# Shaping a nanobody against a plasmid stabilization protein

The target is a plasmid stabilization protein from Bacteroidota: MVNNHFKVIWARKATEQLKQAYLYIRKDSFQNAEKVRKEILEATEKLAVNPELNPPDKYKINNDNSFRAFELFRYRVSYKITNAEVIIVRIRHTSMSPKNY

The starting nanobody, numbered sequentially along its chain: DVQLVESGGGLVQPGGSLRLSCAASGFTISTHATGWFRQAPGKEREFIGAIGAGGGTTYYAISERGRFTISRDNSKNTLYLQMNSLRPEDTAVYYCAADKSGLGVLFLDDDYSYWGQGTLVTVSS

Predicted structure:
């Protein structure tokens, strides 16, 4: 097995979307907001070793299989795999209308 | 004692570059989430970006990676902010911060336990 360690980069849009999700949940539950933030961050950190764990993102237009996504706590987290990096590009709540990108 | 000391600020012309340093003492920087904030005159302090504990994840908030790059040198116990293509709106006091918990994206002031005193960056023609 090739031991690849990708750098994980959160793009500006994804960082802002996680912040907005965290603050939204926190209005109702500090503990739940912390749990959701922690688990999403930990899941994305694990992508450094196995970025192809998750399937191609069906919402990415003209996806050459480099855009992947997973769902956690009703959030869909989308990322792009490059030669050296995993770039977290989008986080959306699954109850929102799906949007292509 | 935990201490963070920023340096490298100063006056620079628009389009110029600066590299800010944040020397840490009293703790090992690689075991903490560490990041940069800035505060322009009359504005709230804003999150620029951070590196998670262990150094494998970098977060950007106010600028695409192309202008600002966050890096860390664990052997020097120092965090860096490389700023390129500077604009007058980048004029601010720049702060580094660290959080003992070591988790994740730390985009709120309340997420950070340790703060430097700041270094002034002025971008003026």
């Amino acid at each position: 097995m090739v031991n690849n360690h990708f750098k994980v980069i959160w793009a500006r849009k994804a960082t802002e979307q996680l912040k907005q999700a965290y603050l939204y949940i926190r209005k109702d539950s500090f503990q739940n907001a912390e749990k959701v933030r922690k688990e999403i961050l930990e899941a994305t950190e694990k992508l450094a070793v196995n970025p192809e764990l998750n399937p191609p993102d069906k919402y990415k237009i003209n996806n050459d299989n480099s855009f992947r996504a997973f769902e956690l706590f009703r959030y869909r987290v989308s990322y792009k795999i490059t030669n050296a990096e995993v770039i977290i590009v989008r986080i959306r709540h699954t109850s929102m209308s799906p949007k292509n990108y | 004692d935990v201490q963070l000391v920023e340096s490298g600020g100063g006056l620079v012309q628009p389009g110029g570059s600066l590299r800010l340093s944040c020397a840490a003492s009293g703790f090992t920087i690689s075991t903490h989430a560490t990041g940069w904030f800035r505060q322009a005159p009359g504005k709230e302090r804003e999150f620029i970006g951070a590196i998670g504990a262990g150094g494998g994840t970098t977060y950007y908030a106010i600028s695409e990676r192309g202008r600002f790059t966050i890096s860390r040198d664990n052997s020097k116990n120092t965090l860096y902010l490389q700023m390129n293509s500077l604009r007058p709106e980048d004029t601010a006091v720049y702060y580094c911060a660290a959080d003992k918990s070591g988790l994740g994206v730390l985009f709120l002031d309340d997420d950070y336990s340790y703060w430097g005193q700041g270094t002034l960056v002025t971008v003026s023609s």

Each effect described here rests on a computed assessment of a predicted complex, so neither structures nor outcomes are measured.

## The target's strand and helices

What does Gly55Trp/Thr57Ile/Leu103Gln/Val105Gln do, making the binder's CDR2 more hydrophobic and its CDR3 more polar?

Result: The variant scores below the starting design, which remains the incumbent, the best design so far. Originally, binder Gly55 has no steady contact, Thr57 rests on target Val8, Leu103 grazes target Lys38 and Glu42, and Val105 sits against target Leu18 and Leu41. Glutamine may suit those helical leucines poorly, but the variant has no reliable pose to confirm this.

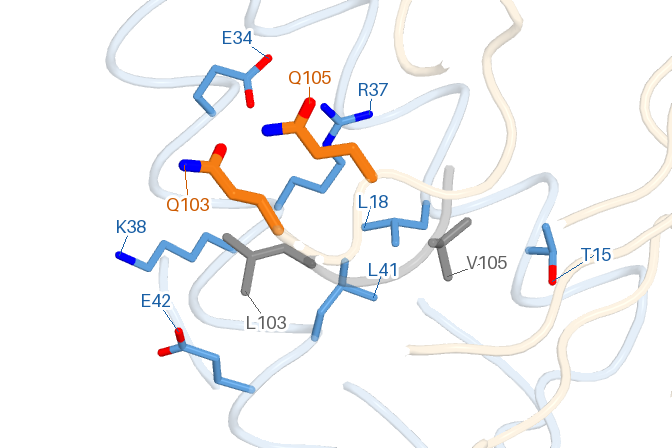
Val105Gln and Leu103Gln near target Leu18, Lys38 and Leu41, with old side chains gray, new ones orange and target residues blue. The close-ups each come from a single predicted structure, whose polar contacts are dashed; the text follows the consensus of the predictions, so the two can differ.

How does CDR2 respond to three larger side chains, Thr57Leu/Thr58Trp/Tyr59Trp?

Result: Predicted affinity falls. In the incumbent, binder Thr58 makes backbone hydrogen bonds with Val8 and Trp10 of a target strand, flanked by binder Thr57 on target Val8 and binder Tyr59 on target Trp10 and Leu41. Extra bulk could disturb this pairing, although the new contacts cannot be modelled with confidence.

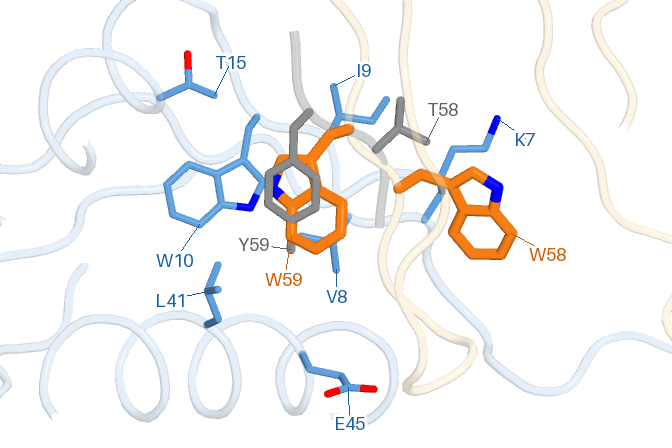
Tyr59Trp and Thr58Trp beside target Val8, Ile9 and Trp10.

What about a step confined to CDR3, Gly104Leu/Val105Gln/Leu108Thr?

Result: It underperforms badly in silico, and its placement is uncertain. Beforehand, binder Gly104 only brushes target Leu41, while Val105 covers target Leu18 and Leu41 and Leu108 leans on target Tyr22. Turning two hydrophobic contacts polar is a plausible cost, as is losing glycine's flexibility.

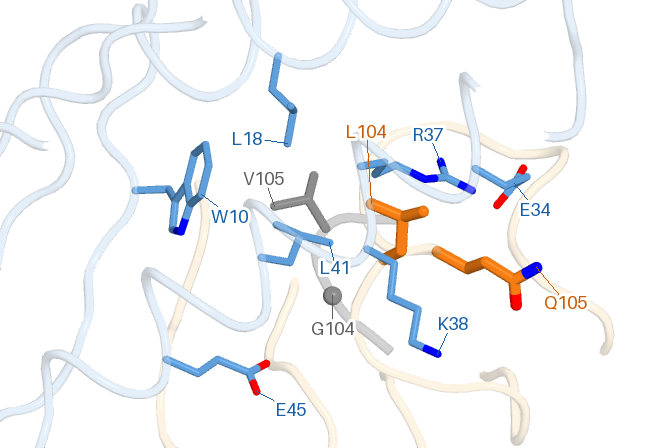
Val105Gln and Gly104Leu with target Leu18, Arg37 and Leu41.

What follows when both loops change through Gly52Thr/Gly56Ile/Val105Pro/Asp110Glu?

Result: Predicted affinity rises sharply, and this becomes the incumbent. Two binder positions without steady contacts acquire them: Thr52 hydrogen-bonds to target Glu45, and the longer Glu110 forms a salt bridge with target Arg26. Binder Pro105 keeps valine's contacts with target Leu18 and Leu41, adding packing and a backbone hydrogen bond to target Arg37.

Binder Ile56 preserves the backbone pairing with target Val8. Elsewhere, the backbone of binder Gly55 gains a hydrogen bond to target Lys7, while framework Arg65 loses its salt bridge to target Glu85. Proline may help by stiffening CDR3, but the gain belongs to the four mutations together.

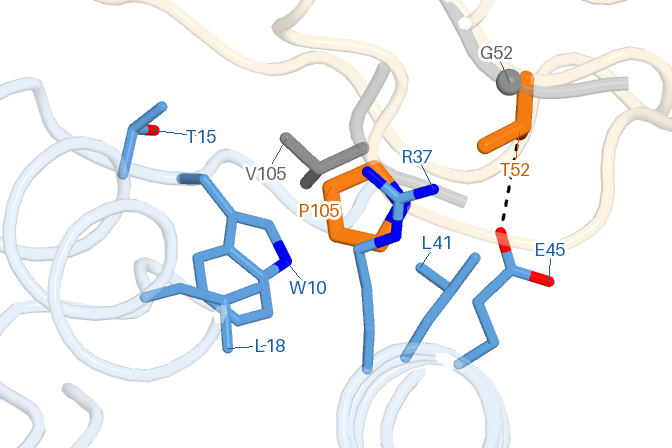
Val105Pro and Gly52Thr with target Leu18, Arg37, Leu41 and Glu45.

## The hydrophobic contacts around target Tyr22 and Leu41

What happens if CDR3 trades one set of hydrophobic residues for another, in Leu103Val/Phe107Leu/Leu108Phe?

Result: The trade is predicted to be strongly deleterious. The incumbent's Phe107 nestles among target Leu18, Lys19, Tyr22 and Arg37, with its Leu108 on target Tyr22 and its Leu103 on target Lys38. No dependable pose emerges, but since all three positions stay hydrophobic, shape probably matters here.

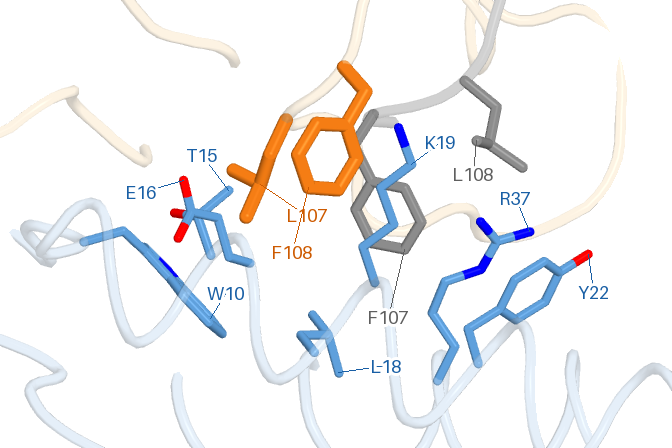
Phe107Leu and Leu108Phe near target Leu18, Lys19 and Tyr22.

Where does a redistribution of aromatic rings, Thr57Phe/Tyr59Leu/Pro105Tyr, leave the binder?

Result: It scores far below the incumbent. Binder Thr57 by now touches target Val8, Leu41 and Glu45 and hydrogen-bonds to that glutamate; phenylalanine reaches target Ala48 but gives up the bond and Leu41. Binder Leu59 keeps target Trp10 but also loses Leu41, and binder Tyr105 leaves target Leu18 and Arg37 to lie on Leu41 and Glu45. Backbone bonds from binder Gly55, Ile56 and Thr58 to target Lys7, Val8 and Trp10 disappear, which probably outweighs a new contact between binder Leu108 and target Lys19.

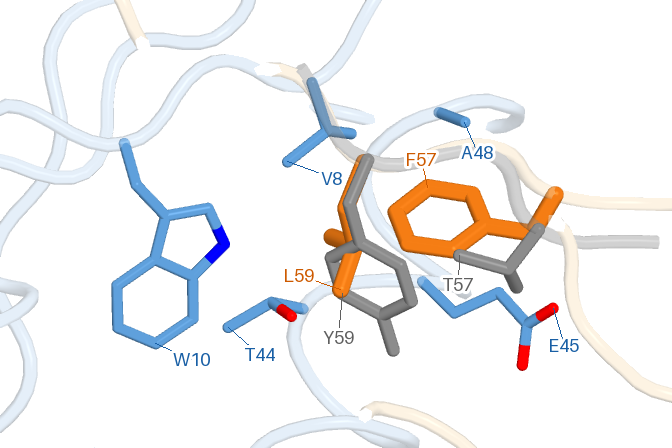
Thr57Phe and Tyr59Leu with target Val8, Trp10, Glu45 and Ala48.

What comes of aromatics in CDR2 and acids in CDR3, Thr57Tyr/Thr58Trp/Pro105Glu/Phe107Glu?

Result: Predicted affinity falls steeply, leaving no trustworthy pose. Target Lys19 and Arg37 offer positive charge nearby, but binder Pro105 and Phe107 both cover target Leu18, where burying a carboxylate would probably be costly. Large rings replacing binder Thr57 and Thr58 may also crowd the pairing with target Val8 and Trp10.

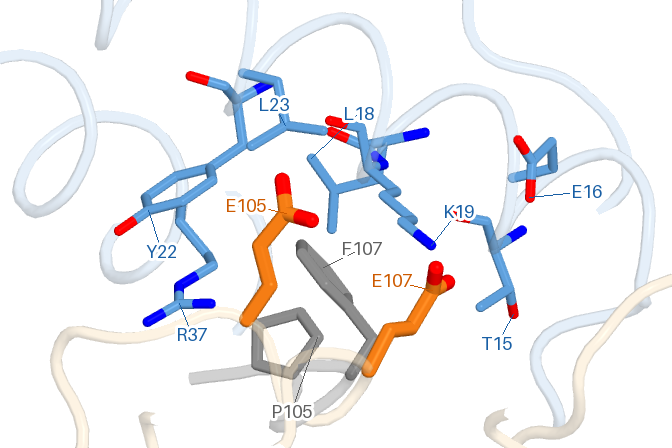
Pro105Glu and Phe107Glu near target Leu18, Lys19, Tyr22 and Arg37.

## CDR2 beside target Ile9 and Glu45

How does the binder fare with Gly54Asn/Thr58Ile/Lys100Asn, two mutations in CDR2 and one in CDR3?

Result: It outperforms the incumbent in silico and takes its place. Binder Asn54 hydrogen-bonds to target Glu45, where glycine had no steady contact. Binder Ile58 retains the backbone bonds to target Val8 and Trp10 and adds packing against target Ile9, while binder Thr52 settles against target Leu41. Isoleucine, like threonine, branches at the beta carbon and suits a strand, so it may add hydrophobic surface without upsetting the pairing. Binder position 100 makes no lasting contact before or after, and no mutation is tested alone.

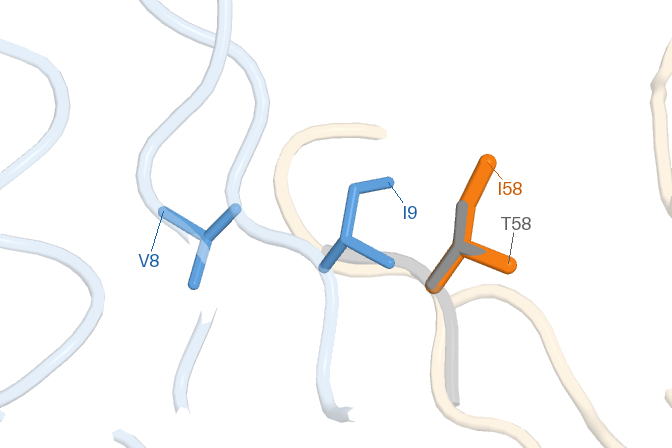
Thr58Ile beside target Val8 and Ile9.

What is the effect of Ile56Gln/Thr57Phe/Ile58Ser/Asp111Ala, which rewrites this strand and removes a CDR3 charge?

Result: The step is predicted to be highly deleterious. Binder Gln56 and Ser58 lose the isoleucines' backbone pairing, Phe57 lies on target Glu45 and Ala48 without threonine's hydrogen bond, and Ala111 cannot keep the salt bridge to target Arg37. The binder shifts, and its Thr52, Asn54 and Gly55 lose contacts too. New hydrogen bonds from binder Tyr59 to target Glu45 and from binder Tyr60 to target Val8 apparently do not compensate.

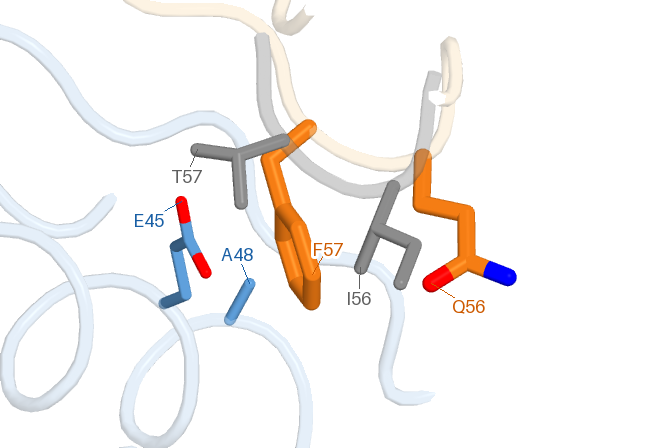
Thr57Phe and Ile56Gln with target Glu45 and Ala48.

## CDR3 at target Arg37 and the neighbouring strand

What does Pro105Ile/Leu106Tyr/Ser113Ala do to CDR3's fit?

Result: This variant scores far below the incumbent. Binder Ile105 merely skims target Arg37, losing proline's backbone bond and its packing on target Leu18 and Leu41. Binder Tyr106 meets target Arg37 more fully than leucine does, binder position 113 stays out of contact, and binder Thr52 leaves target Leu41. Hydrophobicity alone seems unable to reproduce proline's fit.

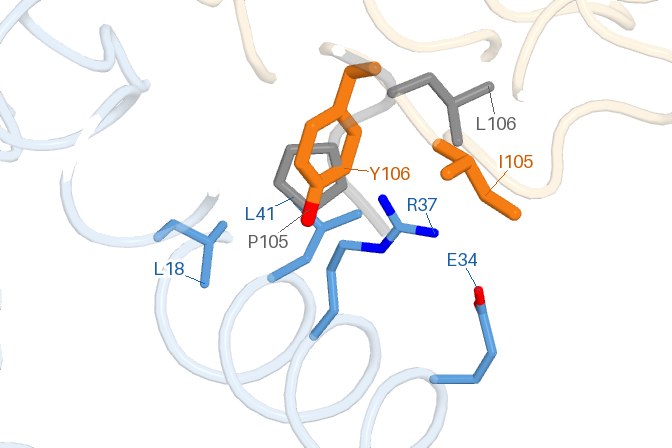
Pro105Ile and Leu106Tyr with target Leu18, Arg37 and Leu41.

How does Ile56Gly/Thr57Ile/Ile58Leu/Pro105Glu compare with the incumbent?

Result: It underperforms by a wide margin in silico, and its contacts are uncertain. The mutations replace both binder isoleucines that pair with the target strand, remove the Thr57 hydroxyl beside target Glu45, and put a charge where proline meets target Leu18 and Leu41. Any of these could contribute.

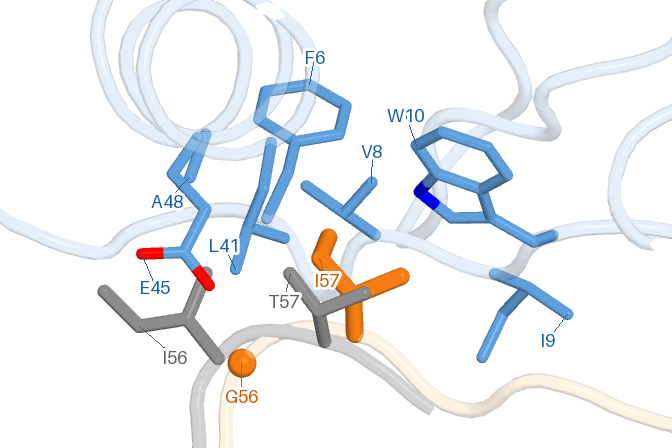
Thr57Ile and Ile56Gly near target Val8, Leu41 and Glu45.

What if CDR3 takes on three aromatic side chains, through Pro105Tyr/Leu108Tyr/Asp111Trp?

Result: A large fall in predicted affinity follows. In the incumbent, binder Pro105 and Asp111 both engage target Arg37, and binder Leu108 lies against target Lys19 and Tyr22. Tryptophan cannot supply the salt bridge, and the rings may be too large, though the variant cannot be placed reliably.

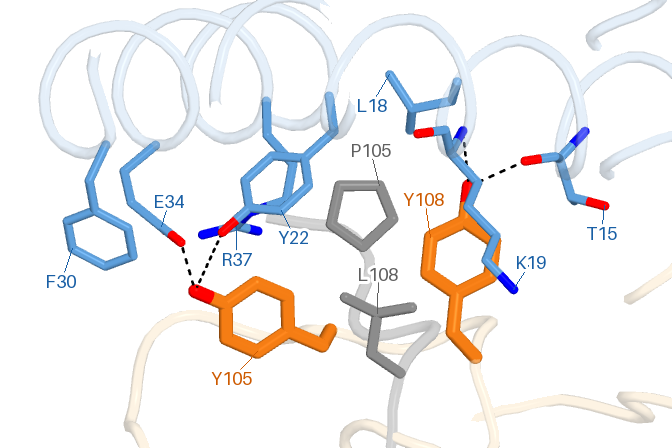
Pro105Tyr and Leu108Tyr near target Leu18, Tyr22 and Arg37.

## The contacts around target Glu45 and Tyr22

How does Asn54Asp/Tyr59Phe/Leu108His/Asp111Ile play out, adding an acid to CDR2 and taking one from CDR3?

Result: It is predicted to be severely deleterious, with no convincing pose. Aspartate at binder position 54 may repel target Glu45, asparagine's former partner, while binder Ile111 has no charge to offer target Arg37. The effects of altering binder Tyr59, on target Trp10, and binder Leu108, on target Lys19 and Tyr22, cannot be separated from these.

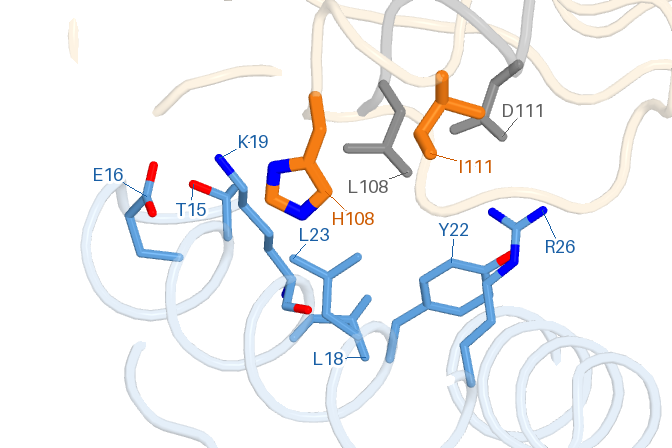
Leu108His and Asp111Ile with target Lys19, Tyr22 and Arg26.

And what of two leucines and an arginine, Thr57Leu/Pro105Leu/Leu108Arg?

Result: The incumbent scores far above this variant, whose binding geometry is unresolved. Binder Leu57 cannot make threonine's side-chain hydrogen bond to target Glu45, and Leu105 lacks proline's constraint on the loop. Binder Arg108 would also bring positive charge near target Lys19, a possible further penalty.

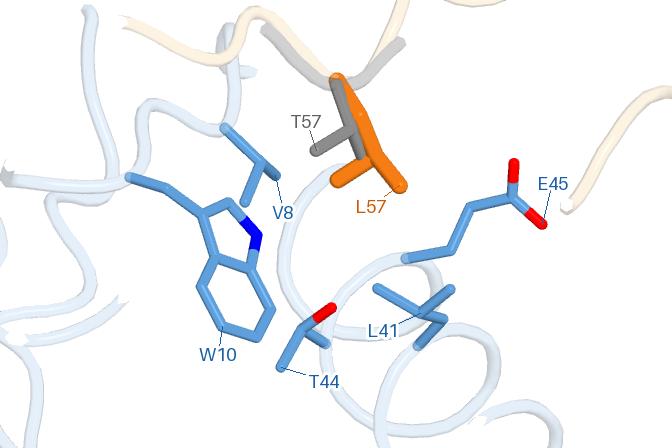
Thr57Leu among target Val8, Leu41 and Glu45.

## The backbone pairing along target Val8 and Trp10

What happens with Thr52Ser/Ile56Gly/Ile58Leu, all within CDR2?

Result: Predicted affinity falls a long way. Binder Ser52 loses target Leu41, Gly56 gives up its backbone bond to target Val8, and Leu58 still pairs with target Val8 but not Trp10, packing on target Lys7 instead of Ile9. Binder Asn54 and Tyr60 lose hydrogen bonds to target Glu45 and Thr15, although binder Phe107 gains contact with that threonine. All three mutations remove beta branching, which may help hold this segment extended.

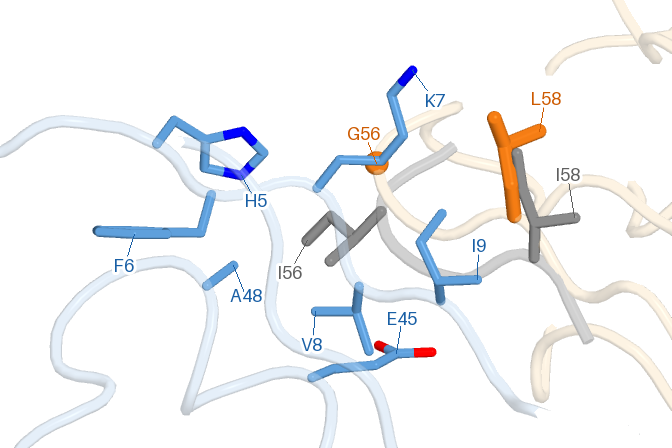
Ile56Gly and Ile58Leu along target Phe6, Lys7, Val8 and Ile9.

What does added bulk in both loops bring, in Gly55Tyr/Thr57Ile/Ile58Trp/Gly104Met?

Result: The variant greatly underperforms in silico. Binder Tyr55 loses glycine's bond to target Lys7, Ile57 only grazes the strand, and Trp58 exchanges backbone pairing for packing on target Val8, Trp10, Leu41 and Glu45. In the shifted pose, binder Met104 rests on target Leu41 and Glu42 and binder Tyr59 pairs with target Trp10, but binder Thr52, Asn54 and Ile56 lose contacts. The new packing seems a poor substitute for the earlier strand alignment.

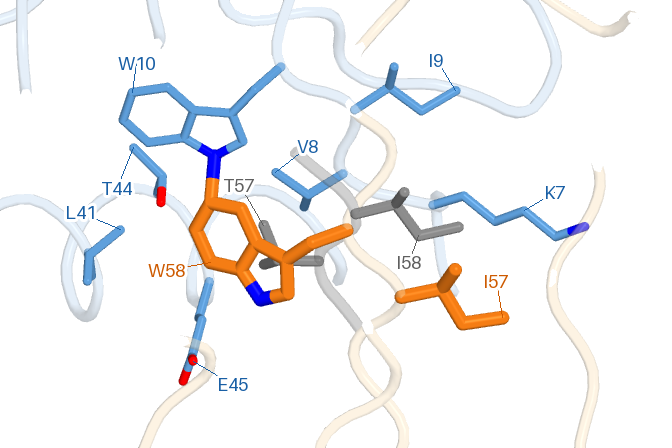
Ile58Trp and Thr57Ile with target Val8, Trp10, Leu41 and Glu45.

## The whole interface

The best design carries Gly52Thr/Gly56Ile/Val105Pro/Asp110Glu together with Gly54Asn/Thr58Ile/Lys100Asn. It scores far above the start, and its interface is predicted with confidence.

Its sequence is: DVQLVESGGGLVQPGGSLRLSCAASGFTISTHATGWFRQAPGKEREFIGAITANGITIYYAISERGRFTISRDNSKNTLYLQMNSLRPEDTAVYYCAADNSGLGPLFLDEDYSYWGQGTLVTVSS

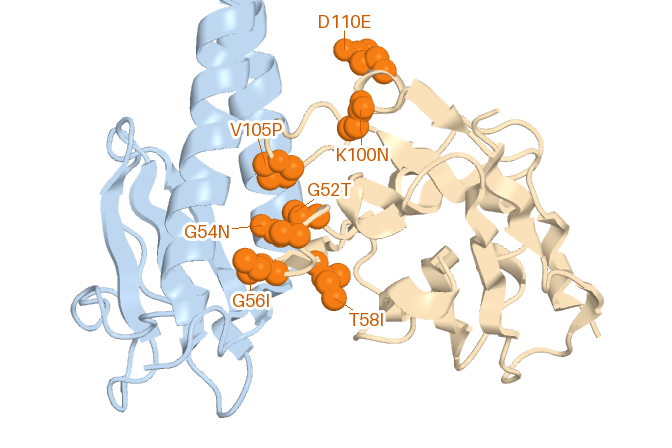
The final complex, with the target pale blue, the binder pale orange and side chains that differ from the start as orange spheres.

Along the target's strand, the predictions favor backbone pairing from binder Ile56, Ile58 and framework Tyr60 to target Val8 and Trp10. Beta-branched side chains appear to suit binder positions 56 to 58, flanked by a small Gly55 and an aromatic Tyr59. Neutral hydrogen-bond donors, binder Asn54 and Thr57, meet target Glu45, while binder Thr52 touches target Leu41.

On the helices, they favor a compact binder Pro105 against target Leu18, Arg37 and Leu41, with an aromatic Phe107 and an aliphatic Leu108 against target Lys19 and Tyr22. Acids at binder positions 110 and 111 complement target Arg26 and Arg37.

Because every step combines mutations, preferences at single positions remain inferences. With that caution, the predictions argue against larger hydrophobic residues at binder position 57, loss of beta branching at 58, polar or bulky replacements at 105 and 108, and removal of the acid at 111.